Side-chain replacements in a minibinder against a DUF1059 domain-containing protein

The binder covers a largely helical, methionine-rich surface on a DUF1059 domain-containing protein from Actinomycetota. All structures and outcomes described here come from computation, not experiment.

Target sequence, possibly one domain of the protein: MKSMTCNQLGGACEQIFSGETFDELASQSQRHGKEMFGANDGPHMAAMGKMMELMNSGEMDSWMAARKAEFEAL

Starting minibinder, 87 residues: NEYQKFIIVKIQFIIQMEPDEDDIKNAIKFAEDILKEHPEEFSEEEKEIIKEVIEILKKVENGEMSLEEAIEYLKILLQKLKILFNQ

Predicted structure:
Amino acid sequence: MKSMTCNQLGGACEQIFSGETFDELASQSQRHGKEMFGANDGPHMAAMGKMMELMNSGEMDSWMAARKAEFEAL
Amino acid sequence: NEYQKFIIVKIQFIIQMEPDEDDIKNAIKFAEDILKEHPEEFSEEEKEIIKEVIEILKKVENGEMSLEEAIEYLKILLQKLKILFNQ
């Protein structure tokens, strides 16, 4: 069981996600981020904007790989 | 200003992130609320563009326009807003 925060996974808060695999944490983080974005939470809207820029620049895969490496090292 | 950043993010999300019906309703409400509560933060030209965005999103919500067609209009409107906000 390993844990990472919303902020570590591209969000904007300190909520903790836990699981056995990185995909489990990523799924929890994505669900939380979408909920906060739909509620028009300013910090999470800003975080979504940054993530869309990573997608547009082609950097999302390397960003995600770095987050997965951090997970594996826990 | 923060309102300019947020309206850009909301429109970009619709263009890029495969929105569902709730996402479209939320974007309409956000844009309407910004124009109602913060009209002084935008020029008349900027407000007209935001109203056009709202109309397009309402057409998608009502089934009068496909999301794919709406995205093409939204890309144009978004670029206009980005230019105006950077002036």
């Amino acid at each position: 069981m390993k844990s990472m925060t919303c902020n570590q996974l591209g969000g904007a808060c300190e909520q903790i996600f836990s699981g056995e695999t990185f995909d489990e944490l990523a799924s929890q983080s994505q669900r939380h981020g979408k909920e906060m974005f739909g509620a028009n939470d300013g910090p999470h809207m800003a975080a979504m904007g940054k993530m869309m820029e990573l997608m547009n620049s082609g950097e999302m895969d390397s960003w995600m790989a770095a987050r997965k490496a951090e997970f594996e090292a826990l | 200003n923060e309102y300019q950043k947020f309206i850009i993010v909301k429109i970009q999300f619709i263009i890029q992130m495969e929105p569902d019906e709730d996402d479209i309703k939320n974007a309409i409400k956000f844009a309407e609320d910004i124009l109602k509560e913060h009209p002084e933060e935008f020029s008349e030209e900027e407000k007209e563009i935001i109203k056009e965005v709202i109309e397009i999103l309402k057409k998608v919500e009502n089934g009068e326009m496909s999301l794919e067609e709406a995205i093409e209009y939204l890309k144009i409107l978004l670029q206009k807003l980005k230019i105006l906000f950077n002036q």

Initially, binder helix 1 and the following loop lie against target Phe37, Met45, Met48, Met52 and Met55, with hydrogen bonds to Asn40 and Asn56. Helix 2 reaches target Lys34, Asn40 and Met45. Each mutant carries binder replacements made on the baseline, the best design up to that point.

(1) Val9Leu + Asp23Glu + Phe30Tyr. Val9 in helix 1 touches target Phe37 and Gly49; in helix 2, Asp23 pairs with Lys34, and Phe30 meets Asn40 and Met45. The result is improved predicted binding, and this mutant becomes the baseline. Leu9 contacts Phe37 and Met45, Glu23 keeps the salt bridge, and Tyr30 retains only Asn40. Binder Phe13 loses Met52, and binder Asp20 loses Lys34. Leucine may fill the nonpolar surface better, although its contribution is not isolated.

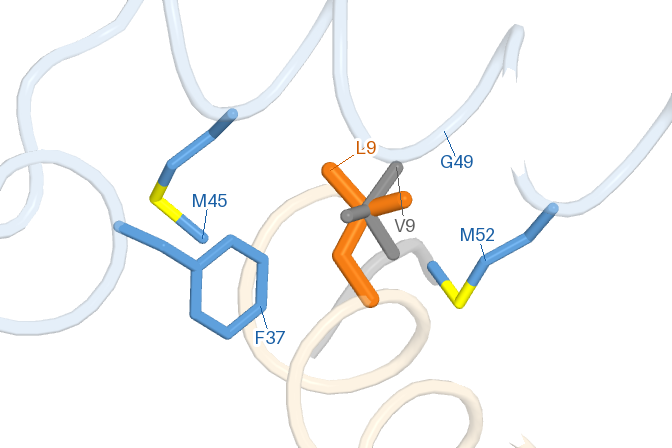
Val9Leu, with the old side chain gray, the new one orange, and target Phe37, Met45, Gly49 and Met52 blue. Each close-up shows one of several predicted models, with close polar atoms joined by dashes; the text follows the consensus of the predictions, so the two can differ.

(2) Phe6Ile + Lys10Met + Gln16Asn. In helix 1, Phe6 rests on target Met45. Lys10 lies against Phe37 and Met45 and hydrogen-bonds to Asn40 and the Phe37 backbone. Gln16 touches Met52 and bonds to its backbone and to Asn56. The set appears to hurt modelled binding severely and is dropped. No reliable bound arrangement emerges. Methionine cannot donate lysine's hydrogen bonds, which may contribute.

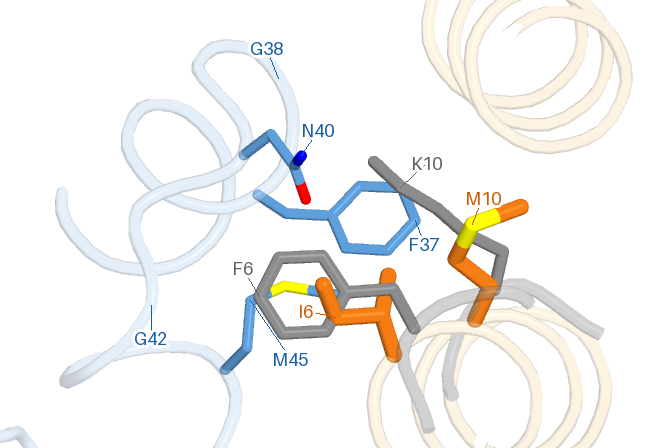
Lys10Met and Phe6Ile beside target Phe37, Asn40 and Met45.

(3) Phe6Met + Lys10Glu + Gln16Gly. The same positions change, facing target Met45, the Phe37–Asn40 region, and Met52 and Asn56. This mutant is predicted to bind far more weakly than the baseline, which stands. Its placement is uncertain. Glutamate would plausibly be unfavorable near a backbone carbonyl, and glycine may destabilize the helix.

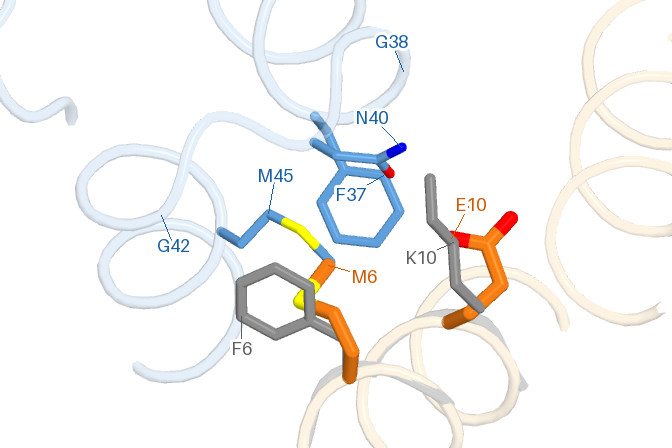
Lys10Glu and Phe6Met, overlaid on the baseline pose, near target Phe37, Asn40 and Met45.

(4) Leu9Gln + Gln12Met + Glu23Gly. Leu9 covers target Phe37 and Met45, Gln12 in helix 1 touches Met52, and Glu23 pairs with Lys34. The outcome is much poorer predicted binding, and nothing is kept. New contacts cannot be assigned reliably. A polar amide facing two hydrophobic side chains is one possible cause.

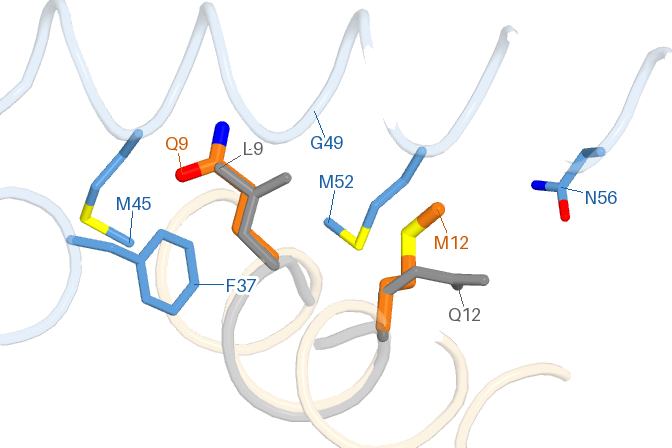
Leu9Gln and Gln12Met, overlaid on the baseline pose, near target Phe37, Met45 and Met52.

(5) Phe13Ile + Met17Tyr + Tyr30Phe. Phe13 in helix 1 contacts target Lys34, Phe37 and Met48; loop residue Met17 contacts Met48, Met52 and Met55; Tyr30 meets Asn40. The combination seems very damaging to predicted binding and is discarded. The complex is not modelled with confidence. Isoleucine may cover less surface than the ring it replaces, while a rigid tyrosine may fit poorly among the methionines.

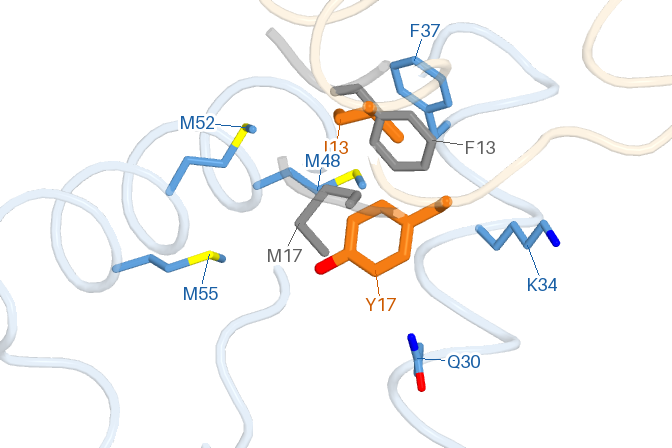
Phe13Ile and Met17Tyr with target Phe37, Met48, Met52 and Met55.

(6) Phe6His + Phe13Tyr + Tyr73Lys. Phe6 touches target Met45, Phe13 touches Lys34, Phe37 and Met48, and Tyr73 in helix 4 has no persistent target contact. The mutant is the stronger predicted binder and replaces the baseline. His6 keeps Met45, Tyr13 keeps Phe37 and Met48 but not Lys34, and Lys73 gains no partner. More polar rings may suit partly exposed sites, but the contacts do not explain the gain.

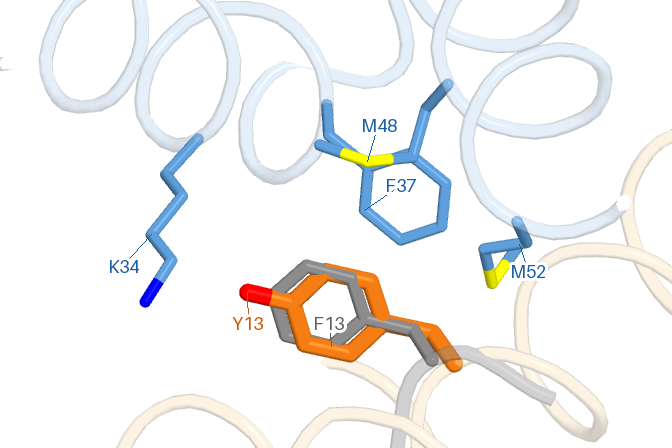
Phe13Tyr with target Lys34, Phe37, Met48 and Met52.

(7) Leu9Asn + Tyr13Phe + Lys29Glu. Leu9 sits against target Phe37 and Met45, and Tyr13 against Phe37 and Met48; Lys29 in helix 2 makes no lasting contact. The net effect is far poorer computed binding, leaving the baseline unchanged. Asn9 trades leucine's packing for a hydrogen bond to the Met45 backbone, Phe13 keeps both partners, and Glu29 gains none. The new bond probably cannot repay the lost hydrophobic contact.

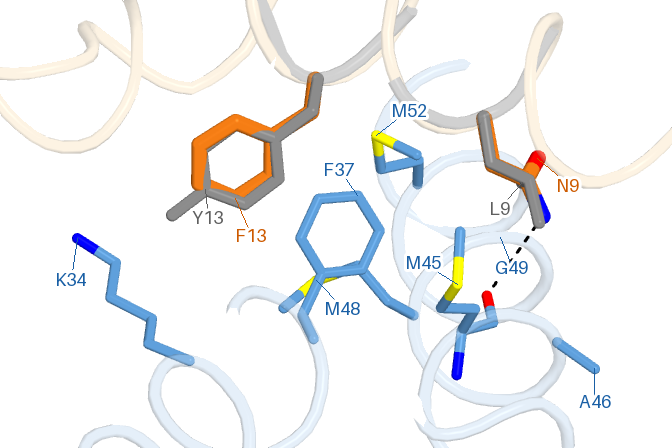
Leu9Asn and Tyr13Phe near target Phe37, Met45 and Met48.

(8) Leu9Phe + Lys10Arg + Met17Asp. Leu9 and Lys10 share target Phe37 and Met45, Lys10 also bonds to Asn40, and Met17 touches Met52 and Met55. These replacements appear to weaken predicted binding sharply and are not retained. No dependable pose is found. Two larger side chains may crowd Phe37, and aspartate would be costly to bury among methionines.

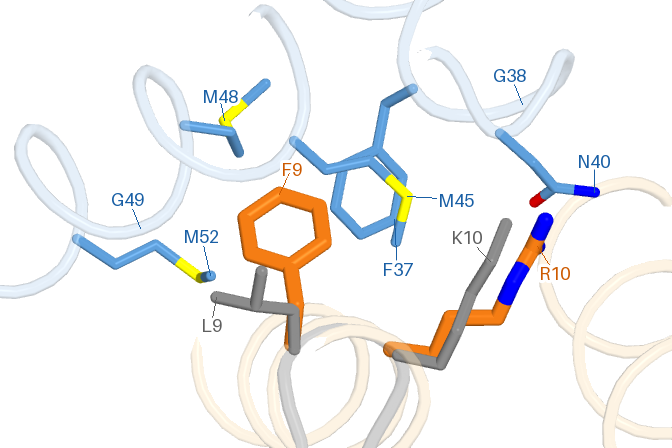
Lys10Arg and Leu9Phe, overlaid on the baseline pose, near target Phe37, Asn40 and Met45.

(9) His6Trp + Gln12Phe + Gln16Ser. His6 meets target Met45, both glutamines lie against Met52, and Gln16 bonds to Asn56 and the Met52 backbone. Relative to the baseline, this mutant is expected to be a much weaker binder and is set aside. Its binding geometry is unresolved. The bulkier rings may keep helix 1 from seating.

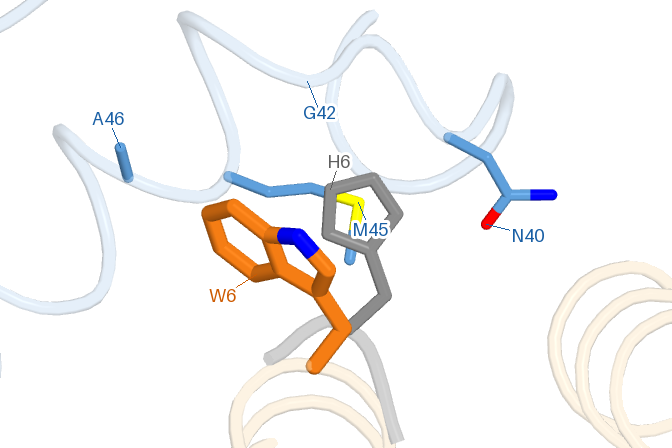
His6Trp with target Asn40, Gly42, Met45 and Ala46.

(10) His6Phe + Leu9Ala + Glu46Gln. His6 contacts target Met45, Leu9 contacts Phe37 and Met45, and Glu46 in helix 3 has no regular partner on the target. Overall, predicted binding is far poorer, and the baseline holds. Ala9 only grazes Phe37, Met45 and Met52, and Gln46 stays unengaged. Binder Phe6, Tyr13 and Tyr30 add contacts with target Gly42, Met52 and Met45, respectively. These apparently cannot make up for the missing leucine.

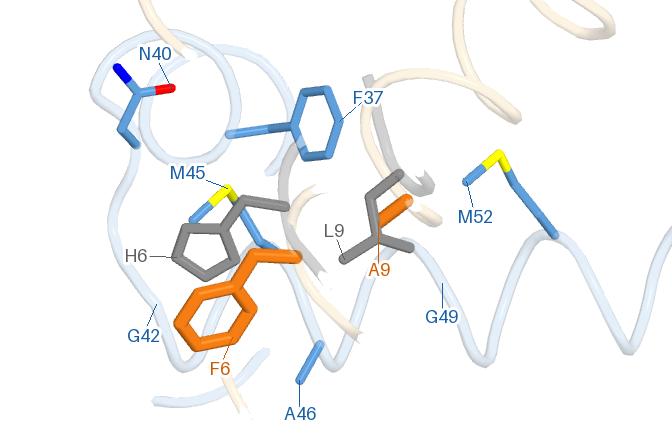
Leu9Ala and His6Phe near target Phe37, Gly42, Met45 and Met52.

(11) Lys10Arg + Tyr13Phe + Gln16Asp. Lys10 engages target Phe37, Asn40 and Met45; Tyr13 touches Phe37 and Met48; Gln16 engages Met52 and Asn56. The set seems to impair modelled binding greatly and is rejected. The binder cannot be placed with confidence. Arginine keeps the charge but may not reproduce lysine's hydrogen-bond geometry, and aspartate may suit neither the helix nor Met52.

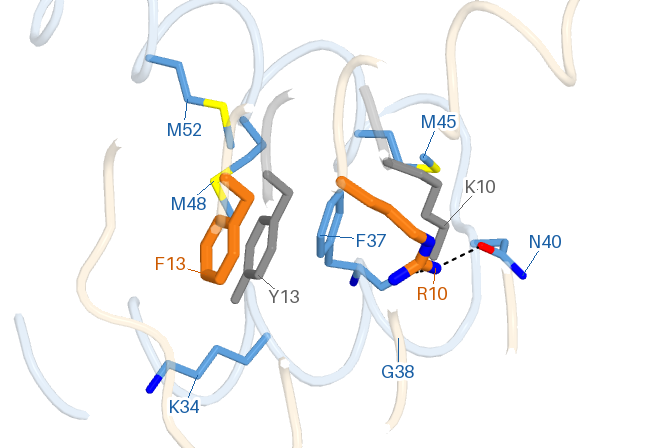
Lys10Arg and Tyr13Phe with target Phe37, Asn40, Met45 and Met48.

(12) Glu2Gln. Glu2, at the start of helix 1, makes no sustained contact with the target. The mutant is predicted to bind more strongly than the baseline and takes its place. Gln2 also has no steady partner, so the contacts offer no explanation. Removing a negative charge may act indirectly.

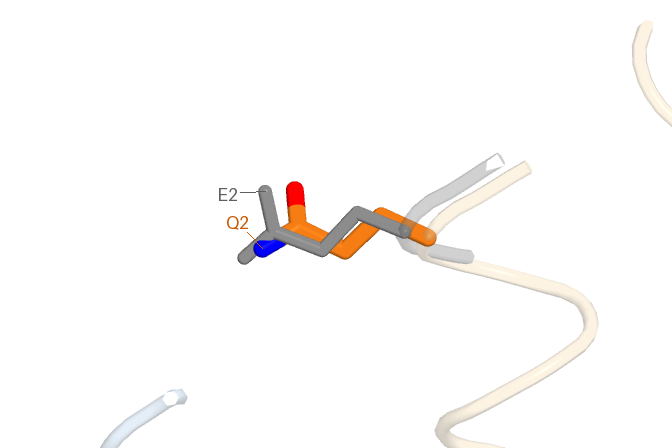
Glu2Gln, with no target residue near enough to draw.

(13) Lys5Glu + Met17Leu + Lys29Glu. Met17 rests on target Met52 and Met55, whereas Lys5 in helix 1 and Lys29 lack stable target contacts. The result is better predicted binding, and all three replacements enter the baseline. Leu17 keeps both methionines and adds Met48; neither glutamate engages the target. Branched, nonpolar leucine may fit this cluster more snugly, though the charge reversals could also contribute.

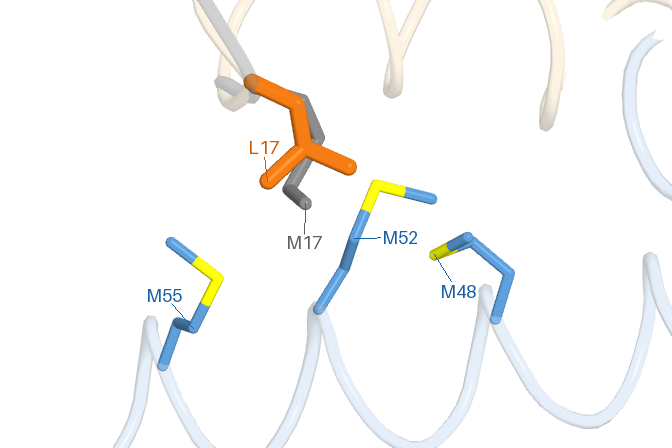
Met17Leu with target Met48, Met52 and Met55.

(14) Lys10Tyr. Lys10 lies along target Phe37 and Met45, bonding to Asn40 and the Phe37 backbone. The replacement seems to hurt predicted binding and is not kept. Tyr10 preserves the packing and the Asn40 bond but loses the backbone bond, and binder Asn26 loses its bond to the target Gly38 backbone. Flexible lysine probably supports a polar network that the rigid ring cannot.

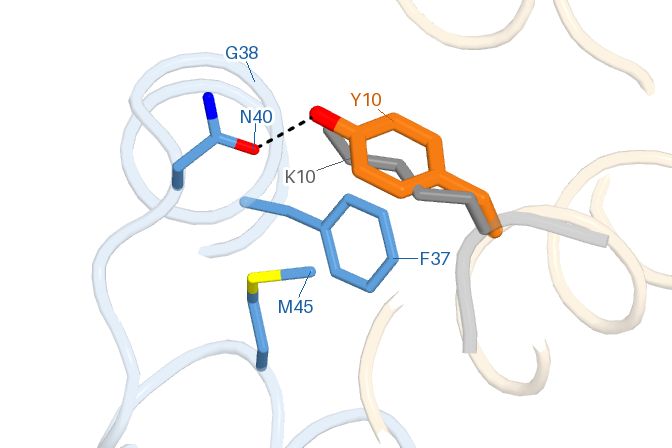
Lys10Tyr with target Phe37, Gly38, Asn40 and Met45.

(15) Gln12Phe. Gln12 leans on target Met52. This mutant is a far weaker predicted binder than the baseline, which remains. Phe12 touches Met52 and Asn56, while binder Gln16 loses its packing and both hydrogen bonds. The ring may crowd its neighbor one turn away and disturb how this end of the helix sits.

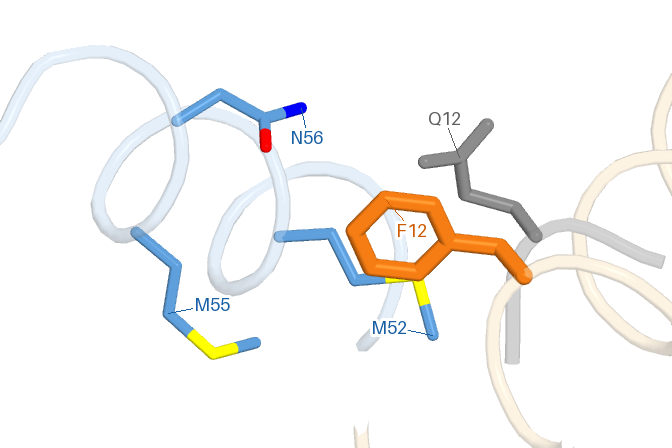
Gln12Phe with target Met52, Met55 and Asn56.

(16) Gln16Val. Gln16 touches target Met52 and bonds to its backbone and to Asn56. On balance, predicted binding is about the same, and the baseline keeps glutamine. Val16 forms neither hydrogen bond but lies against Met52 and Met55. Added nonpolar contact may offset the lost bonds, which thus appear dispensable.

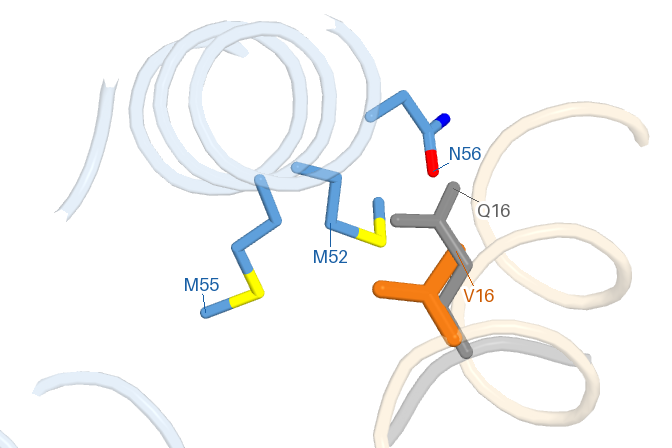
Gln16Val with target Met52, Met55 and Asn56.

The best design overall is mutant 13, which has a confidently modelled interface and far better predicted binding than the start. It carries Glu2Gln + Lys5Glu + Phe6His + Val9Leu + Phe13Tyr + Met17Leu + Asp23Glu + Lys29Glu + Phe30Tyr + Tyr73Lys.

Final sequence: NQYQEHIILKIQYIIQLEPDEDEIKNAIEYAEDILKEHPEEFSEEEKEIIKEVIEILKKVENGEMSLEEAIEKLKILLQKLKILFNQ

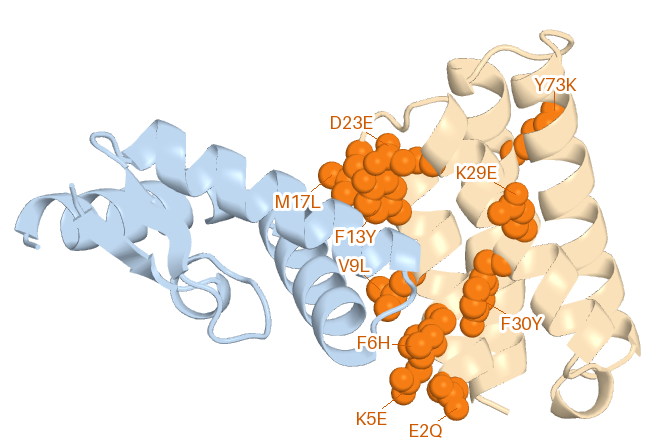
The final complex, with the target pale blue, the binder pale orange, and side chains that differ from the start as orange spheres.

The predictions favor a helix and adjoining loop that cover target Phe37 and the nearby methionines. On the binder, they favor medium-sized aliphatic side chains, particularly leucine, at positions 9 and 17, and an aromatic ring at 13, although these preferences rest on combined replacements. Single replacements support lysine over tyrosine at 10, where it both packs and donates hydrogen bonds, and glutamine over phenylalanine at 12. Position 16 accepts glutamine or valine, both of which touch target Met52. Binder His6, Asn26 and Tyr30 complete the interface at target Met45, Gly38 and Asn40, respectively; the early salt bridges to Lys34 do not persist. The predictions argue against a bulky ring at 12 and, less directly, against other substitutes for Lys10, polar, very small or aromatic residues at 9, and aspartate or tyrosine at 17.